# Side-chain swaps in a minibinder against an integron gene cassette protein

The target was a bacterial integron gene cassette protein.

Target sequence: MPKILSEPQQSLVSKLKSGAKLHHDLATGLFRLHDGPLRRSVHPATVQSLLAAGVMRKSLAGDCSLA

Starting minibinder: SEAEEAAKIEIIIDAFMMGVYKILAVVAKNGLTASSPETRKGARETAKEVHELIKELGVSKEKVKERAVQEATLQIADRPENAEIWRKVLALL

The two are predicted to dock like this:
Amino acid sequence: MPKILSEPQQSLVSKLKSGAKLHHDLATGLFRLHDGPLRRSVHPATVQSLLAAGVMRKSLAGDCSLA
Amino acid sequence: SEAEEAAKIEIIIDAFMMGVYKILAVVAKNGLTASSPETRKGARETAKEVHELIKELGVSKEKVKERAVQEATLQIADRPENAEIWRKVLALL
């Protein structure tokens, strides 16, 4: 596991650990976070960096989860 | 209906988010500031696209602005360094 995450990266990881769901909408390219009733977009740089570091993986359908 | 309008508003918010993320990427890649001509051009283009979609889809401009502010507020909280760019685009809506 990476030892140092930025604040946006850590916030996203914490939300995913708490059961939030992240989905890459392939039609728009946006990453959408569903955290209970909250629906929002996540900055792509945060998601892409976590994917590149191996902290997160993305399914073919666009579902993003912690590795 | 309210559900149909909400869905149309979300399409417009997607365009707004994509527009601002494009500006942020250009700024980061080229070492630009929020005051750069490239930022101003991107903000105008994004606002124009949003206004065109509001007209085409026939939704409340006020509701689109409210949703755009909600998203921008979350984005600014995550990355305060981008606040000026988010606020510049919002100001043109």

Every structure and every verdict on binding here came from a prediction, and none was measured.

## The binder's helices and the target's His43

The first design combined Tyr21Ala and Gln75Gly. In the starting binder, Tyr21 lay against the target's Leu30, His43 and Pro44, while Gln75 hydrogen-bonded to the backbone of target Ser41. The pair scored far below the start. No reliable bound arrangement emerged, and either loss could have been responsible.

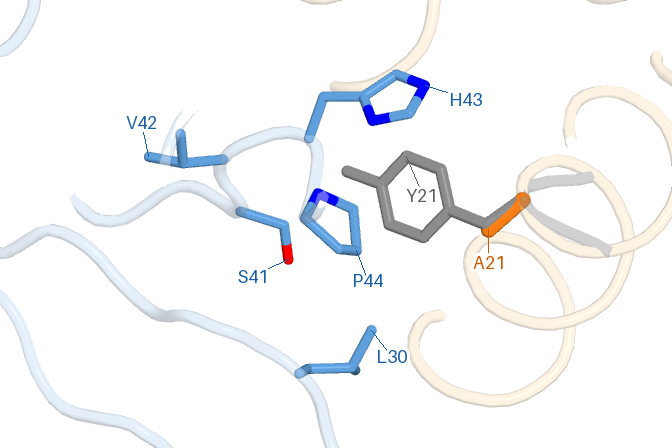
Tyr21Ala overlaid on the starting pose, with the old side chain gray, the new one orange, and target Leu30, Ser41, Val42, His43 and Pro44 blue. Each close-up shows one of several predicted models, with close polar atoms joined by dashes; the discussion ignores those that don't recur across predictions.

Ala43Phe changed a residue in the binder's second helix that had no lasting contact with the target. The modelled interaction got stronger, and this design became the parent, the base for further swaps. Phe43 also stayed off the target, but binder Tyr21 gained contact with target Ser41, suggesting an indirect effect through helix packing.

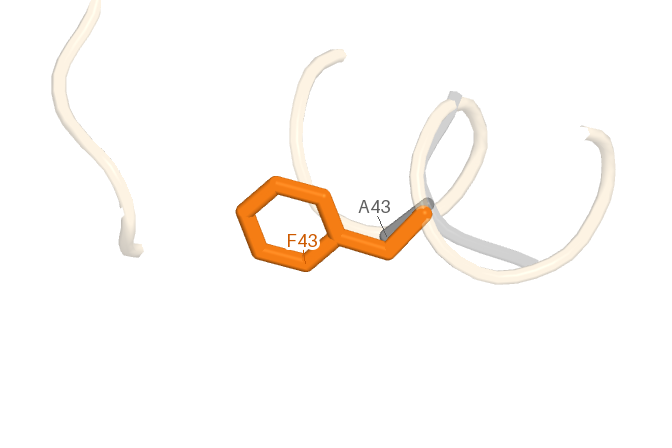
Ala43Phe, with no target residue near enough to draw.

Tyr21Ile came with Arg79Ala, replacing both that ring and a binder loop arginine that touched the target's Pro8 and His43 and hydrogen-bonded to its Thr46. This design was predicted to bind far worse than the parent. It could not be placed with confidence, perhaps because two anchors changed together.

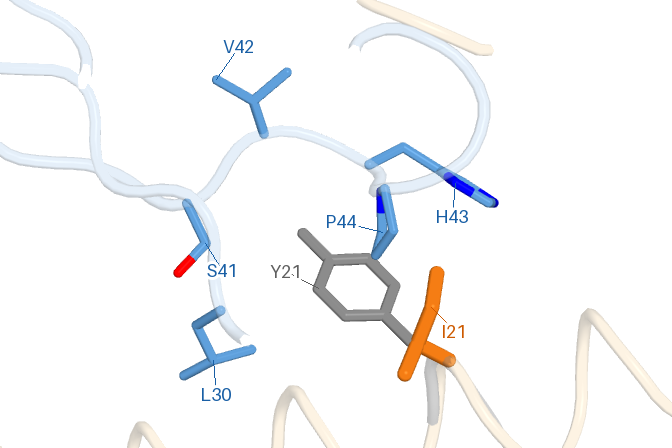
Tyr21Ile overlaid on the parent's pose, beside target Leu30, Ser41, His43 and Pro44.

Ala28Glu and Glu52Arg altered two binder positions without steady target partners. The result fell far below the parent. Glu28 only grazed target His43 and Arg52 found no partner, so the contacts did not explain the drop.

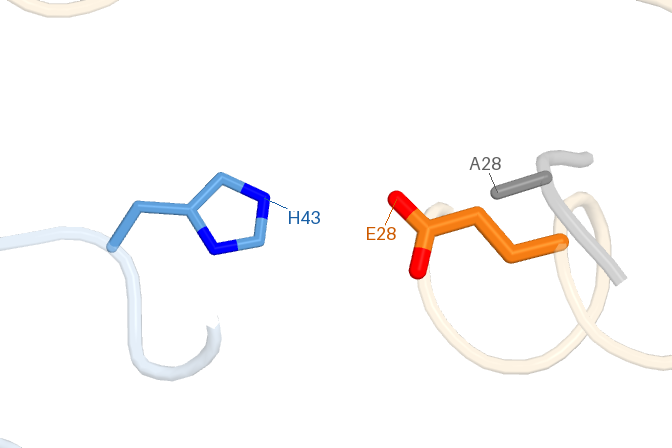
Ala28Glu beside target His43.

## The loop facing the target's Pro8 and Thr46

Arg79Lys kept the positive charge of the binder residue that reached target Pro8, His43 and Thr46. The modelled interaction became much weaker. No dependable pose was found, which suggested that charge alone could not replace arginine's flat, hydrogen-bonding tip.

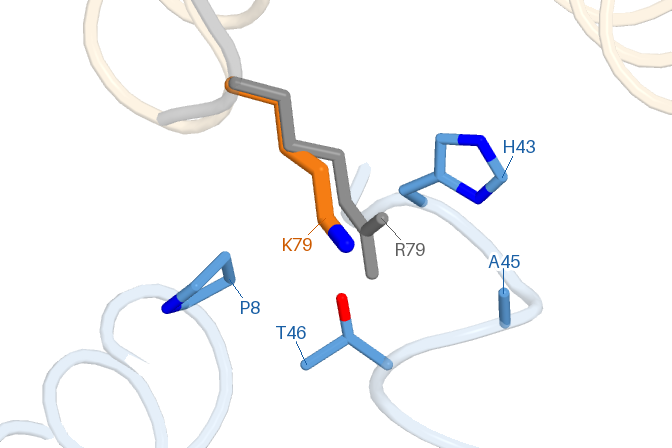
Arg79Lys overlaid on the parent's pose, with target Pro8, His43, Ala45 and Thr46.

Gln75Ala and Arg79Thr shortened the binder side chains that hydrogen-bonded to target Ser41 and Thr46. Predicted binding was far worse. The binder's placement became uncertain, plausibly because neither replacement could span the old distance.

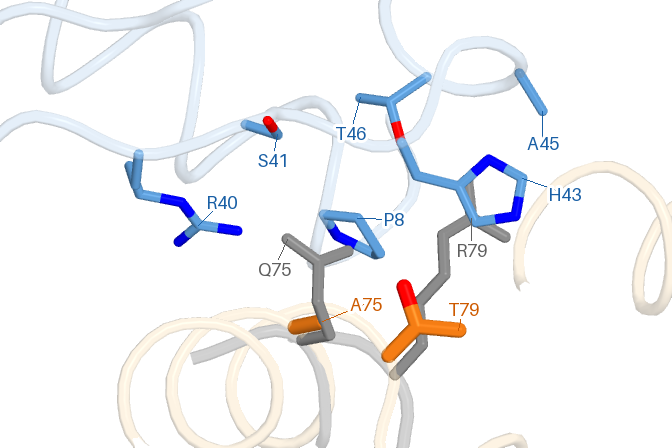
Arg79Thr and Gln75Ala overlaid on the parent's pose, near target Pro8, Ser41, His43 and Thr46.

Arg79His put a ring at the loop position facing target Pro8, His43 and Thr46. It scored below the parent. Histidine kept the first two contacts but lost the hydrogen bond to Thr46, a likely cause, and binder Tyr21 lost touch with target Ser41.

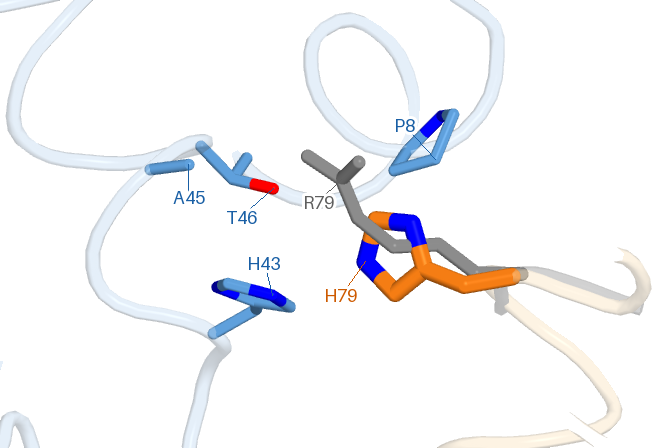
Arg79His with target Pro8, His43, Ala45 and Thr46.

## The first helix over the target's Leu30

Tyr21Phe removed the hydroxyl from the binder ring resting on target Leu30, Ser41, His43 and Pro44, and Asn30Lys changed a binder residue with no regular target contact. Together they scored far above the parent and were carried forward, alongside Phe43, in the new parent.

Phe21 kept the same neighbours, and Lys30 stayed clear of the target. Target Arg32 switched its salt bridge from binder Asp14 to Glu71, although binder Arg67 now brought a like charge nearby. Asp14 also replaced binder Met18 against target Thr28. A less polar ring may have suited the leucine and proline better, but neither swap was tested alone.

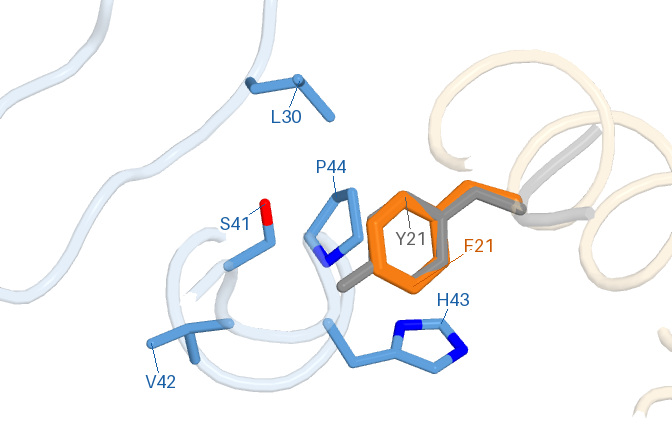
Tyr21Phe with target Leu30, Ser41, Val42, His43 and Pro44.

## The third helix along the target's Arg40

Leu74Tyr was paired with Asn82His. Binder Leu74 had rested on target Arg40, while Asn82 just brushed target His43. The modelled interaction weakened sharply. Tyr74 reached target Leu38 as well as Arg40, and His82 remained marginal. The salt bridge to target Arg32 moved back from binder Glu71 to Asp14, hinting that the pair had disturbed the fit.

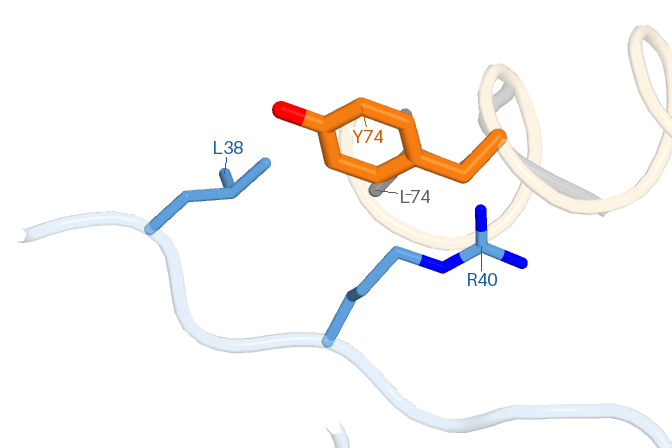
Leu74Tyr beside target Leu38 and Arg40.

Leu24Gln and Asp78Pro replaced a binder leucine that skimmed target His43 and an aspartate that formed a salt bridge with target Arg40. This design scored far below the parent. Gln24 hydrogen-bonded to His43 and Pro78 met target Pro8, but the binder shifted and its Asp14 left target Thr28 and Leu30. Proline removed a charge and tends to disrupt helices, either of which might have contributed.

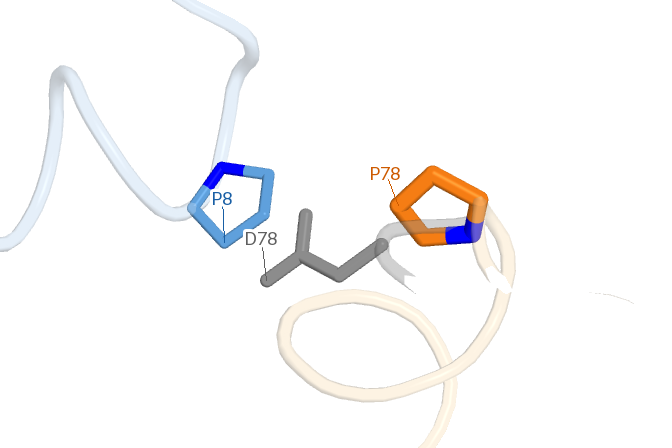
Asp78Pro near target Pro8, with the parent overlaid on the new pose.

Gln75His and Asp78Ile changed the binder's polar links to the target's Ser41 backbone and Arg40 side chain. The pair was predicted to bind much worse. No trustworthy pose remained, possibly because isoleucine could not form a salt bridge and histidine could not copy glutamine's geometry.

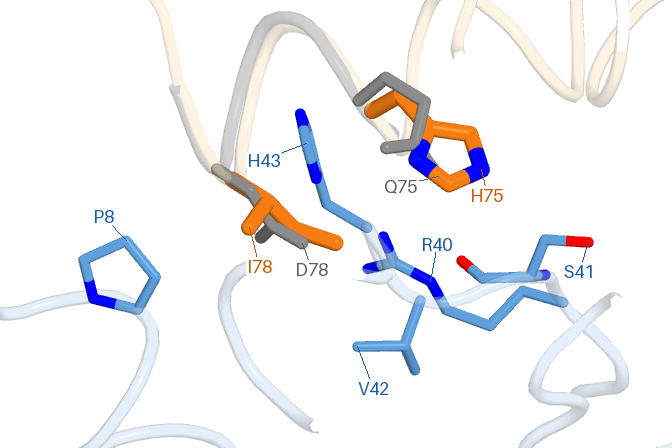
Gln75His and Asp78Ile overlaid on the parent's pose, near target Pro8, Arg40, Ser41 and His43.

Leu74Tyr was then made alone, at the binder position lying on target Arg40. It landed far below the parent. Tyr74 still touched Arg40, but binder Asp78 lost its salt bridge to that arginine, so the bulky ring probably crowded the charge pair.

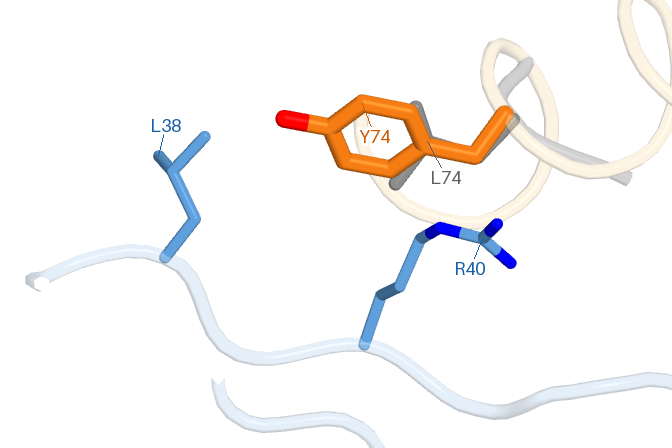
The single swap Leu74Tyr, with target Leu38 and Arg40.

## The binder's loop and the contacts on the target's strands

Arg79Gln placed a neutral amide at the binder position touching target Pro8, His43 and Thr46. It scored about level with the parent, which kept its arginine. Glutamine preserved those contacts, including the hydrogen bond to Thr46. That bond therefore seemed to matter more than charge, although lysine and histidine had been tried on an earlier parent.

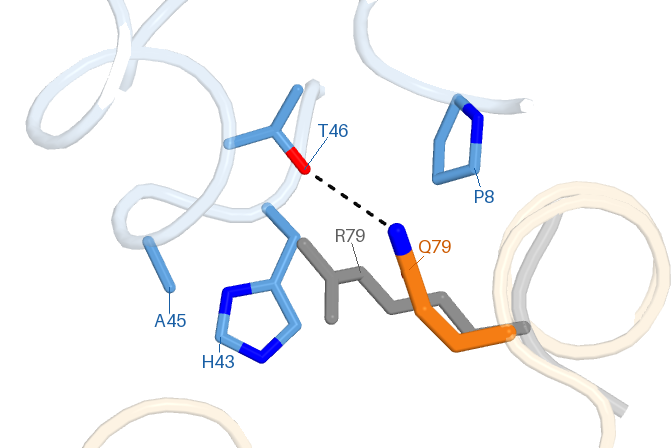
Arg79Gln with target Pro8, His43, Ala45 and Thr46.

Asp14Gln neutralized a binder residue that touched target Thr28 and Leu30 and sat near the similarly charged target Asp25. Predicted binding got far worse. Gln14 kept both contacts and removed the apparent repulsion, leaving the loss unexplained by the contacts.

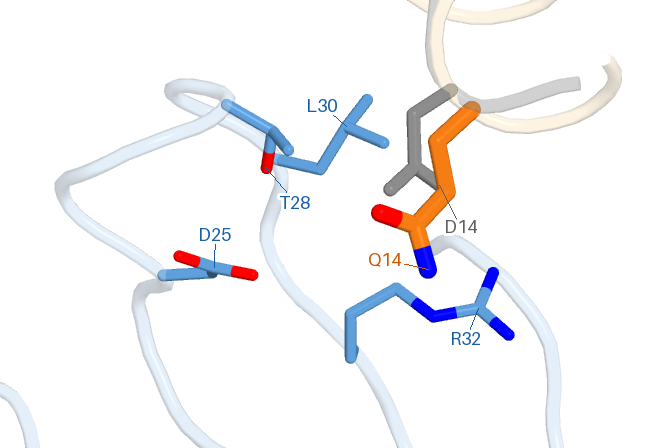
Asp14Gln among target Asp25, Thr28, Leu30 and Arg32.

Leu74Ala trimmed the binder side chain lying along target Arg40. The modelled interaction was much weaker. Ala74 still reached Arg40, and binder Glu10 gained a salt bridge to target Arg32. Since both alanine and tyrosine had fared badly, leucine's intermediate size probably fitted best.

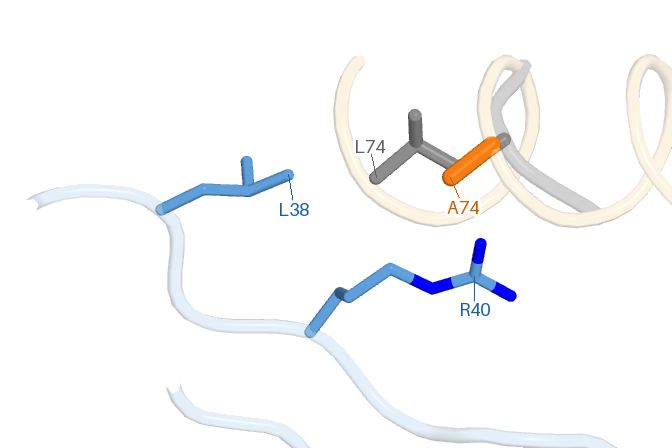
Leu74Ala beside target Leu38 and Arg40.

Leu74Phe and Arg79His changed the binder's contact with target Arg40 and its loop contact with target Pro8, His43 and Thr46. The combination scored far below the parent. Phe74 added contact with target Leu38, while His79 again lacked the bond to Thr46. Extra bulk and the missing bond could both have played a part.

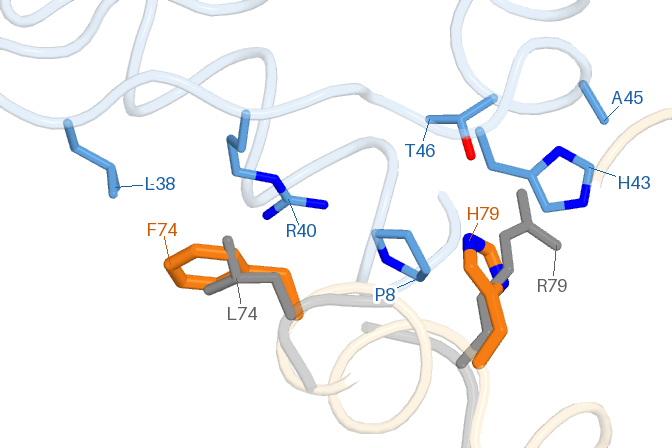
Arg79His and Leu74Phe with target Pro8, Leu38, Arg40, His43 and Thr46.

Ser36Asp and Asn82Asp added negative charges to the binder, at a loop position with no steady target contact and at a helix position that lightly touched target His43. The design was predicted to bind far worse. Neither aspartate held a target contact, but the pose moved and binder Arg79 lost its bond to target Thr46, a possible indirect cost of the charges.

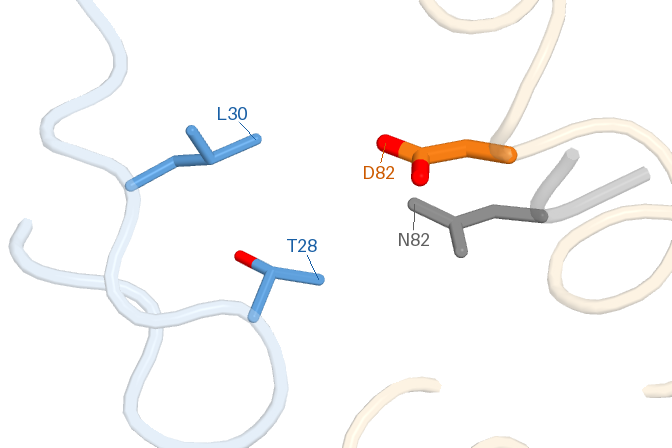
Asn82Asp with target Thr28 and Leu30, the parent overlaid on the new pose.

## The whole interface

The best design carried Ala43Phe, Tyr21Phe and Asn30Lys. It scored far above the start, with a confidently predicted interface.

Final sequence: SEAEEAAKIEIIIDAFMMGVFKILAVVAKKGLTASSPETRKGFRETAKEVHELIKELGVSKEKVKERAVQEATLQIADRPENAEIWRKVLALL

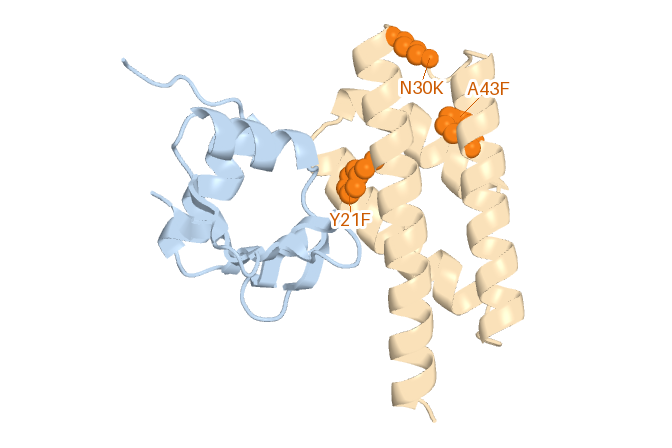
The final complex, with the target pale blue, the binder pale orange and the side chains that differ from the start as orange spheres.

The predictions favored a nonpolar patch over the target's Leu30, built from binder Met17, Met18 and an aromatic ring at position 21 that also reached target Ser41, His43 and Pro44. Phenylalanine did best there, in company with binder Lys30. Binder position 14 preferred aspartate to glutamine despite a nearby like charge, and binder Phe43 helped without steady target contact.

Along the target's strands, the favored binder had Glu71 paired with target Arg32, Glu71 and Gln75 bonded to the backbone of target Ser41, and a medium-sized Leu74 and acidic Asp78 against target Arg40. Binder position 79 did best with a long polar side chain, arginine or glutamine, able to hydrogen-bond to target Thr46.

On the binder, the predictions argued against alanine or tyrosine at 74 and lysine or histidine at 79. Paired swaps also counted, less decisively, against losing the ring at 21, replacing Gln75 or Asp78, and adding acidic residues at the rim near the target's His43.